# Nanobody mutations against a Quinella HicB family antitoxin

The starting design was a 113-residue nanobody modelled against a largely helical surface of a type II toxin-antitoxin system HicB family antitoxin from unclassified Quinella.

Target: MKYVYPAIFRKDKEMKDTWCVEFPDVAGAATYGYSLYEALEMAEDALNGIMVMWEDFKAGKSNLPMNNRIVEPTPIEQVKAEPDEFSTSAFVTLIKADTDAYRKLYLNND

Starting nanobody: QVQLQESGGGLVQAGGSLRLSCAASGNIADLGIMGWYRQAPGKEREFVAAITPKGNTMYADSVKGRFTISRDNAKNTVYLQMNSLKPEDTAVYYCASADSGYWGQGTQVTVSS

A model of the two together, with the target as the first chain:
């Protein structure tokens, strides 16, 4: 399936070119990268990973309950991004996921 | 088929640490998303942590900041470092391949007050 979620990117105060990423609507999908490009790649991977696990749980393919809070995407214009204690800047962007493509790359199909 | 074997469980005092290991063997093409789950007596199995092939980690709120999941793809092994353990962390801990449905047999973790 295809998903689009807002993510907040915060630039770390101390580590060169390091960005921390969180998803307000997808609990547990936080990530980071040592460049903006890497942080974007890691954010896509994080969103794909958690949505694959959620899909498998909902479809009964996994016997494991997911205790993650995944809700409908907040409209990007309603997401507020401010630096925290550990960051110098923050912004919001959209991250897309394609779980069908992701499964083909990493999952072994029987 | 894939076989998963957990190790590293045991008895520890509150505030202590344990490191769990999960070794994967068998017909392993490429391990996808790997996870740790736990089940306390009389409760449903709950998610603890997961890790993607690229190393993205996901944590249950109850363990965030205290537990760290990692993987060594060369050894086909996933680890769970558990710090600042609490009595409510007492459970059987299971390693699982979340995308393929393979499970380990579980390892008991007991945290005394």

Numbering is sequential along each chain, and residues belong to the nanobody unless assigned to the target. Ile33 in CDR1, framework Phe47, and Ala50 and Met58 in CDR2 surrounded target Met53. Thr52 and Asn56 in CDR2 hydrogen-bonded to target Asp45, while Asp99 in CDR3 lay against target Leu107. All structures and binding changes here were computed, not measured.

## Round 1: T57S+M58K+Y102K

Predicted affinity following T57S+M58K+Y102K fell far below that of the starting design, the initial baseline. No reliable pose emerged. Met58 had rested against target Ile50 and Met53, where a charge was probably unwelcome, although the mutations shared the blame.

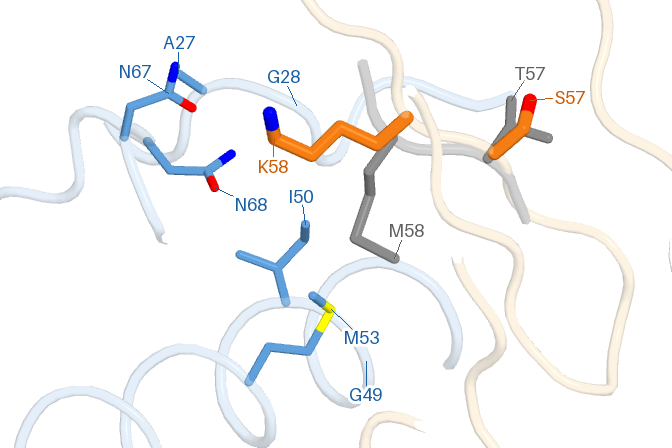
M58K and T57S near target Gly28, Ile50 and Met53, with old side chains gray, new ones orange and target residues blue. Only one of the repeated predictions is pictured each time, with dashes for its possible hydrogen bonds; the discussion ignores those that don't recur across predictions.

## Round 2: D99M

With D99M installed, the nanobody was predicted to be a superior binder. Aspartate had reached only target Leu107, whereas methionine also met target Val52, Tyr102, Arg103 and Tyr106. A flexible, nonpolar chain apparently suited this mostly hydrophobic patch. D99M joined the baseline.

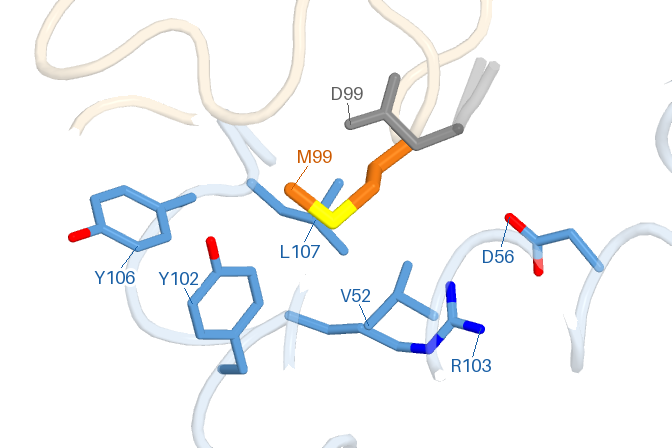
D99M with target Val52, Tyr102, Arg103, Tyr106 and Leu107.

## Round 3: K54R

For K54R, binding was expected to decrease relative to the baseline. Lys54 in CDR2 had lain against target Met42 and Asp45. Arginine gained a salt bridge to target Glu41 but left the methionine, perhaps trading useful packing for an exposed ion pair. Lys54 stayed.

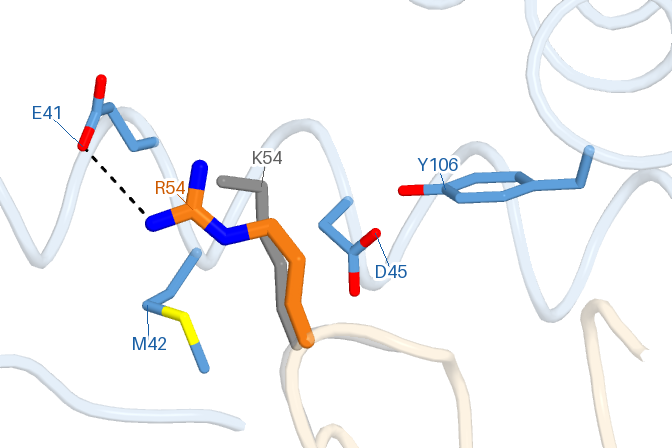
K54R with target Glu41, Met42 and Asp45.

## Round 4: P53L+N56I+M58E

Modelled affinity following P53L+N56I+M58E dropped steeply, and the baseline stood. The variant could not be placed confidently. Isoleucine could not reproduce Asn56's side-chain hydrogen bonds, and glutamate brought charge toward target Ile50 and Met53. Either could have mattered, as could replacing Pro53 beside target Tyr106.

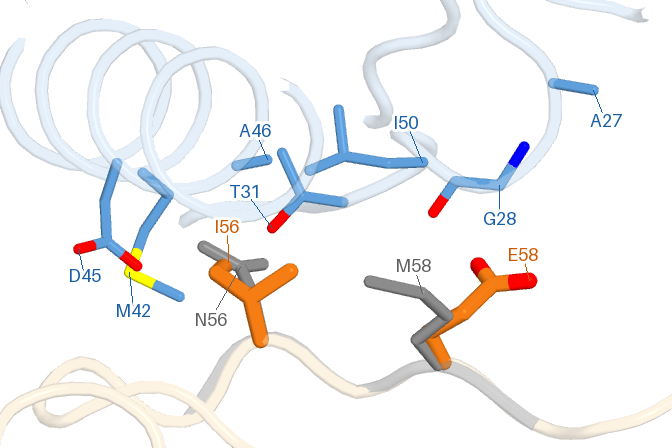
N56I and M58E laid onto the earlier pose, near target Thr31, Asp45 and Ile50.

## Round 5: I28P

With I28P installed, the nanobody was a roughly equivalent binder in the model. Neither residue at this CDR1 position made lasting contact with the target, which probably explained the tolerance. Ile28 was retained.

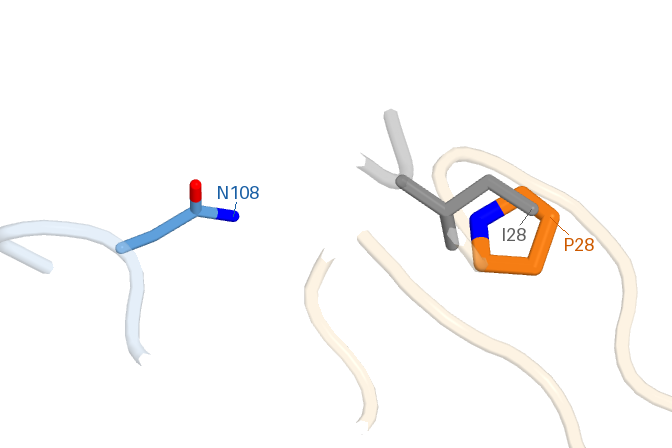
I28P with target Asn108.

## Round 6: G32E+T57W+S100A

For G32E+T57W+S100A, binding was expected to stay about level with the baseline. Positions 32, 57 and 100 only grazed target Tyr106, Gly28 and Leu107, respectively, before and after, with Glu32 also brushing that leucine. Even tryptophan found no substantial packing. None was kept.

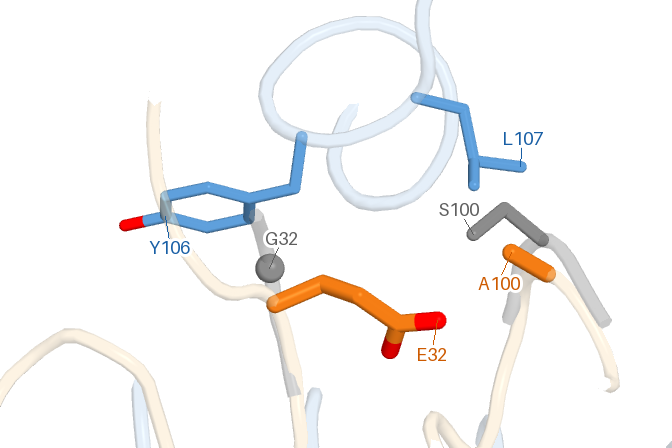
G32E and S100A with target Tyr106 and Leu107.

## Round 7: N56H

Computed affinity following N56H decreased. Asn56 had hydrogen-bonded to target Thr31, Asp45 and the Met42 backbone. Histidine bonded instead to the backbone of target Gly28 and Ala30. Elsewhere, Asp61 gained contact with target Asn67, and Met99 lost target Leu107. The compact amide seemed the better fit and was retained.

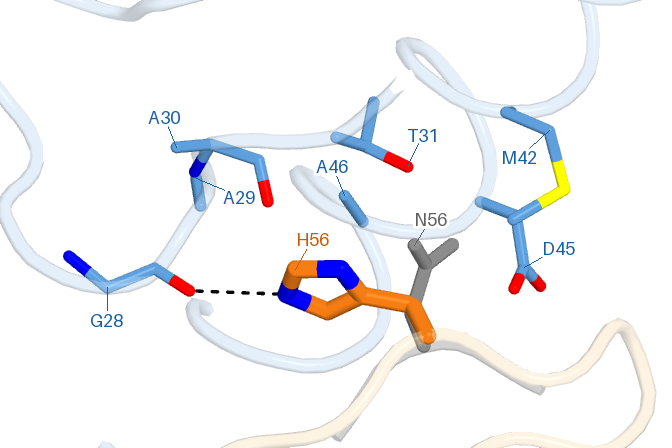
N56H with target Gly28, Ala30, Thr31, Met42 and Asp45.

## Round 8: G101L

With G101L installed, the nanobody was predicted to bind about as well as the baseline. Gly101 in CDR3 had no consistent partner, and leucine merely skimmed target Lys61, presumably burying little surface. It was not adopted.

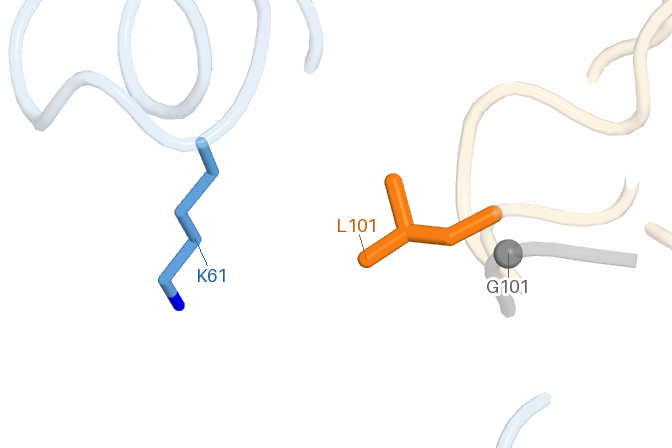
G101L with target Lys61.

## Round 9: L31N+I33T+A98P

For L31N+I33T+A98P, binding was expected to fall far below the baseline. Ile33 had covered target Gly49, Val52, Met53 and Tyr102, but the smaller, polar threonine kept only the methionine. Pro98 pressed on target Met53 and Leu64, where Ala98 had been marginal, and position 31 still grazed target Tyr106. Lost Ile33 packing was a plausible but unisolated cause. All were discarded.

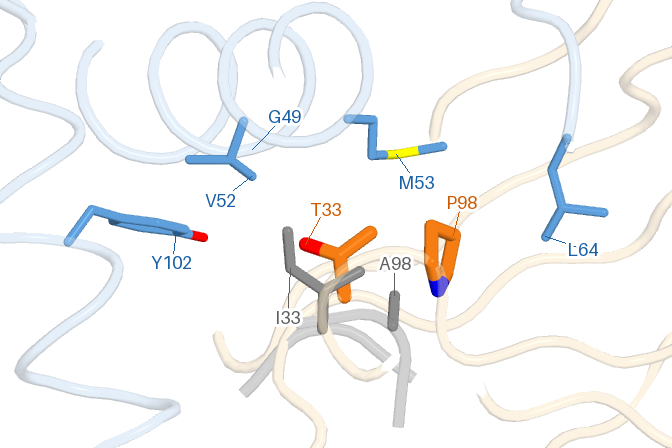
I33T and A98P with target Gly49, Val52, Met53 and Leu64.

## Round 10: D30I+P53S+Y102M

Predicted affinity following D30I+P53S+Y102M decreased sharply, leaving the baseline unchanged. Asp30 in CDR1 and Pro53 in CDR2 had both leaned on target Tyr106, while the nanobody's Tyr102 had no stable contact. Packing around the target tyrosine may have suffered, but no dependable pose was available to show it.

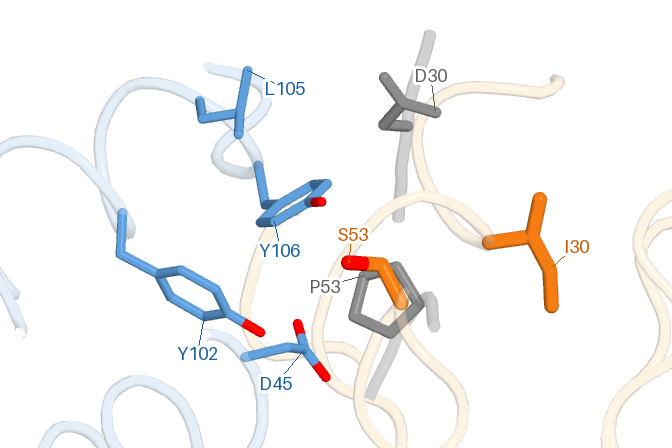
P53S and D30I laid onto the earlier pose, near target Asp45 and Tyr106.

## Round 11: T57S

With T57S alone, the nanobody was modelled as an essentially equivalent binder. Both residues just brushed target Gly28, so threonine's methyl group seemed dispensable. This pointed to M58K, Y102K or both as the trouble in round 1. Thr57 stayed.

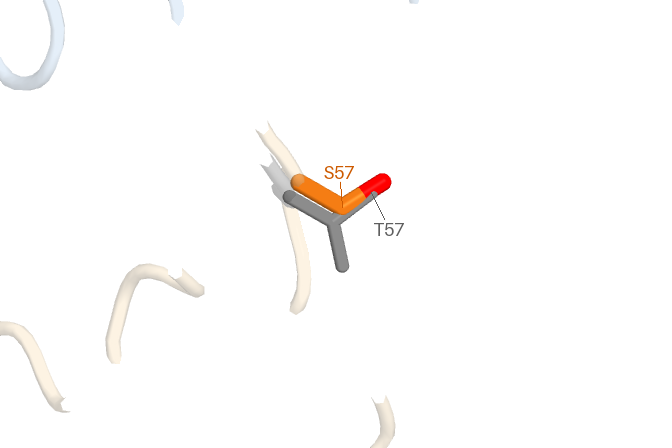
T57S, with no target residue close enough to draw.

## Round 12: N27I+G32M+N56M

For N27I+G32M+N56M, binding was expected to weaken greatly, and the baseline held. No convincing pose was found. Asn27 and Gly32 in CDR1 had contributed little contact, so losing Asn56's hydrogen bonds was the likeliest explanation, consistent with N56H though not isolated here.

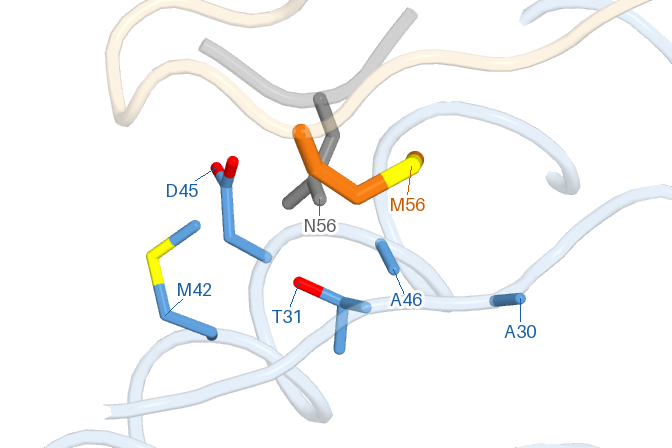
N56M with target Thr31, Met42 and Asp45.

## Round 13: Y102R

Computed affinity following Y102R decreased against the baseline. Neither tyrosine nor arginine at this CDR3 position engaged the target steadily, so the contacts did not explain the loss. The tyrosine was retained.

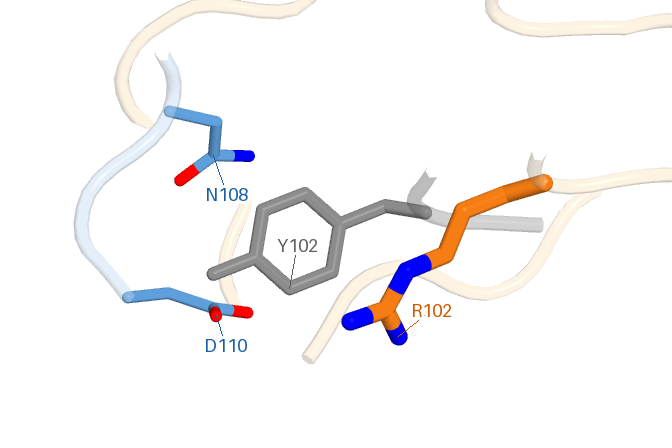
Y102R with target Asn108 and Asp110.

## Round 14: M99A

With M99A installed, the nanobody was predicted to be an inferior binder. Alanine kept target Leu107 but lost target Val52, Tyr102, Arg103 and Tyr106. Methionine's value therefore seemed to involve reach, beyond simply removing aspartate's charge. Met99 stayed.

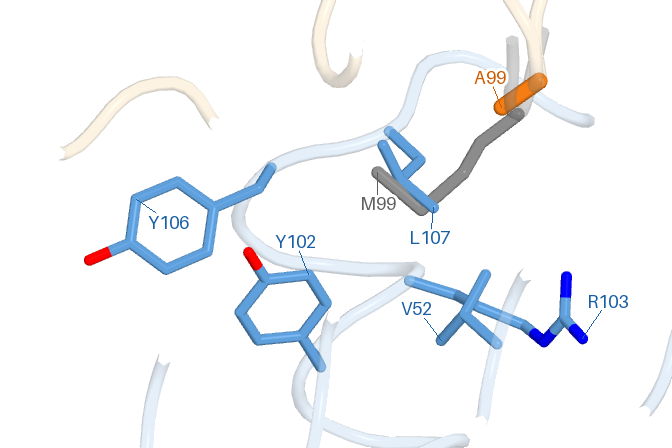
M99A with target Val52, Tyr102, Arg103, Tyr106 and Leu107.

## Round 15: D30E+P53A+M99P

For D30E+P53A+M99P, binding was expected to increase relative to the baseline. Glu30 only grazed target Tyr106 and Asn108, while Ala53 preserved packing on that tyrosine. Pro99 held target Arg103, Tyr106 and Leu107 but gave up target Val52 and Tyr102. These contacts offered no clear reason for the gain. All three mutations entered the baseline.

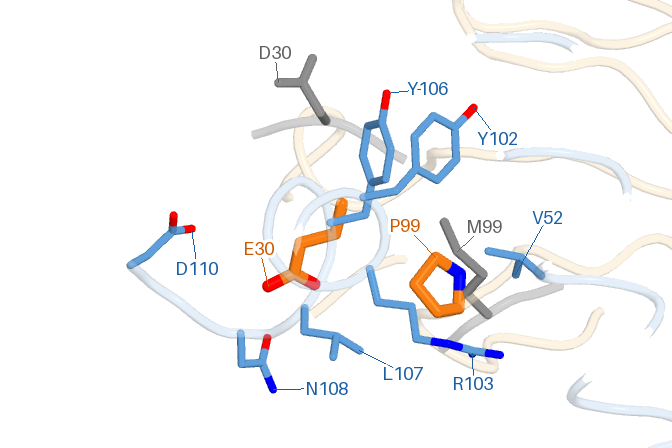
M99P and D30E with target Arg103, Tyr106, Leu107 and Asn108.

## Round 16: P99M

Predicted affinity following P99M increased over the new baseline. Methionine regained target Val52 and Tyr102 and kept target Tyr106, while leaving target Arg103 and Leu107. That leucine instead met Leu31 and formed a backbone-to-backbone hydrogen bond with Glu30, suggesting that CDR1 and CDR3 now shared the patch. P99M was kept.

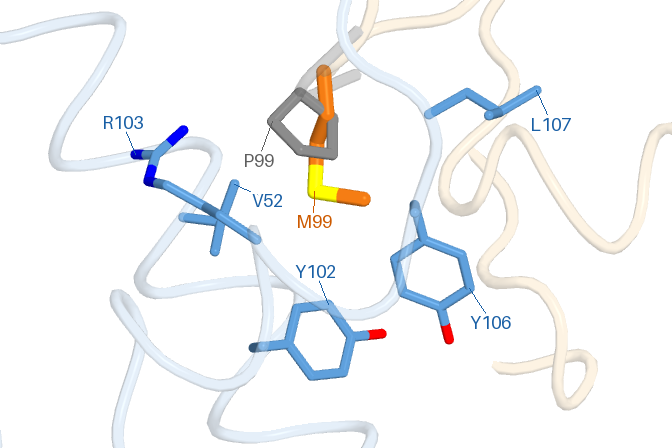
P99M with target Val52, Tyr102, Tyr106 and Leu107.

## D30E+P53A+D99M

The best design overall carried D30E+P53A+D99M and was predicted to bind far better than the start, with a confidently modelled interface. Its advantage over D99M alone belonged jointly to D30E and P53A, which were never tested separately.

Final nanobody: QVQLQESGGGLVQAGGSLRLSCAASGNIAELGIMGWYRQAPGKEREFVAAITAKGNTMYADSVKGRFTISRDNAKNTVYLQMNSLKPEDTAVYYCASAMSGYWGQGTQVTVSS

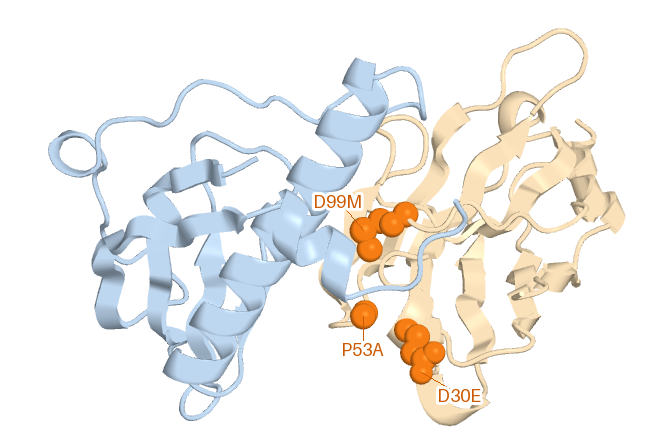
The final complex, with the target pale blue, the nanobody pale orange and the D30E+P53A+D99M side chains as orange spheres.

## What the predictions favored

The clearest preferences were a long, nonpolar methionine at position 99, reaching target Val52, Tyr102 and Tyr106, and a compact amide at position 56, bonding to target Thr31, Asp45 and the Met42 backbone. Beside target Asp45, Thr52 supplied a hydrogen bond, and lysine was favored over arginine at position 54.

Combined mutations suggested keeping hydrophobic Ile33 and Met58 around target Met53, alongside Phe47 and Ala50, and pairing Glu30 with a small Ala53. In that setting Glu30, Leu31 and Ser100 all engaged target Leu107.

The predictions argued against replacing Asn56, shortening Met99 to alanine or putting arginine at nanobody position 102, and less directly against polar or charged residues at 33 and 58. Added bulk at the peripheral positions 57 and 101 brought no predicted benefit.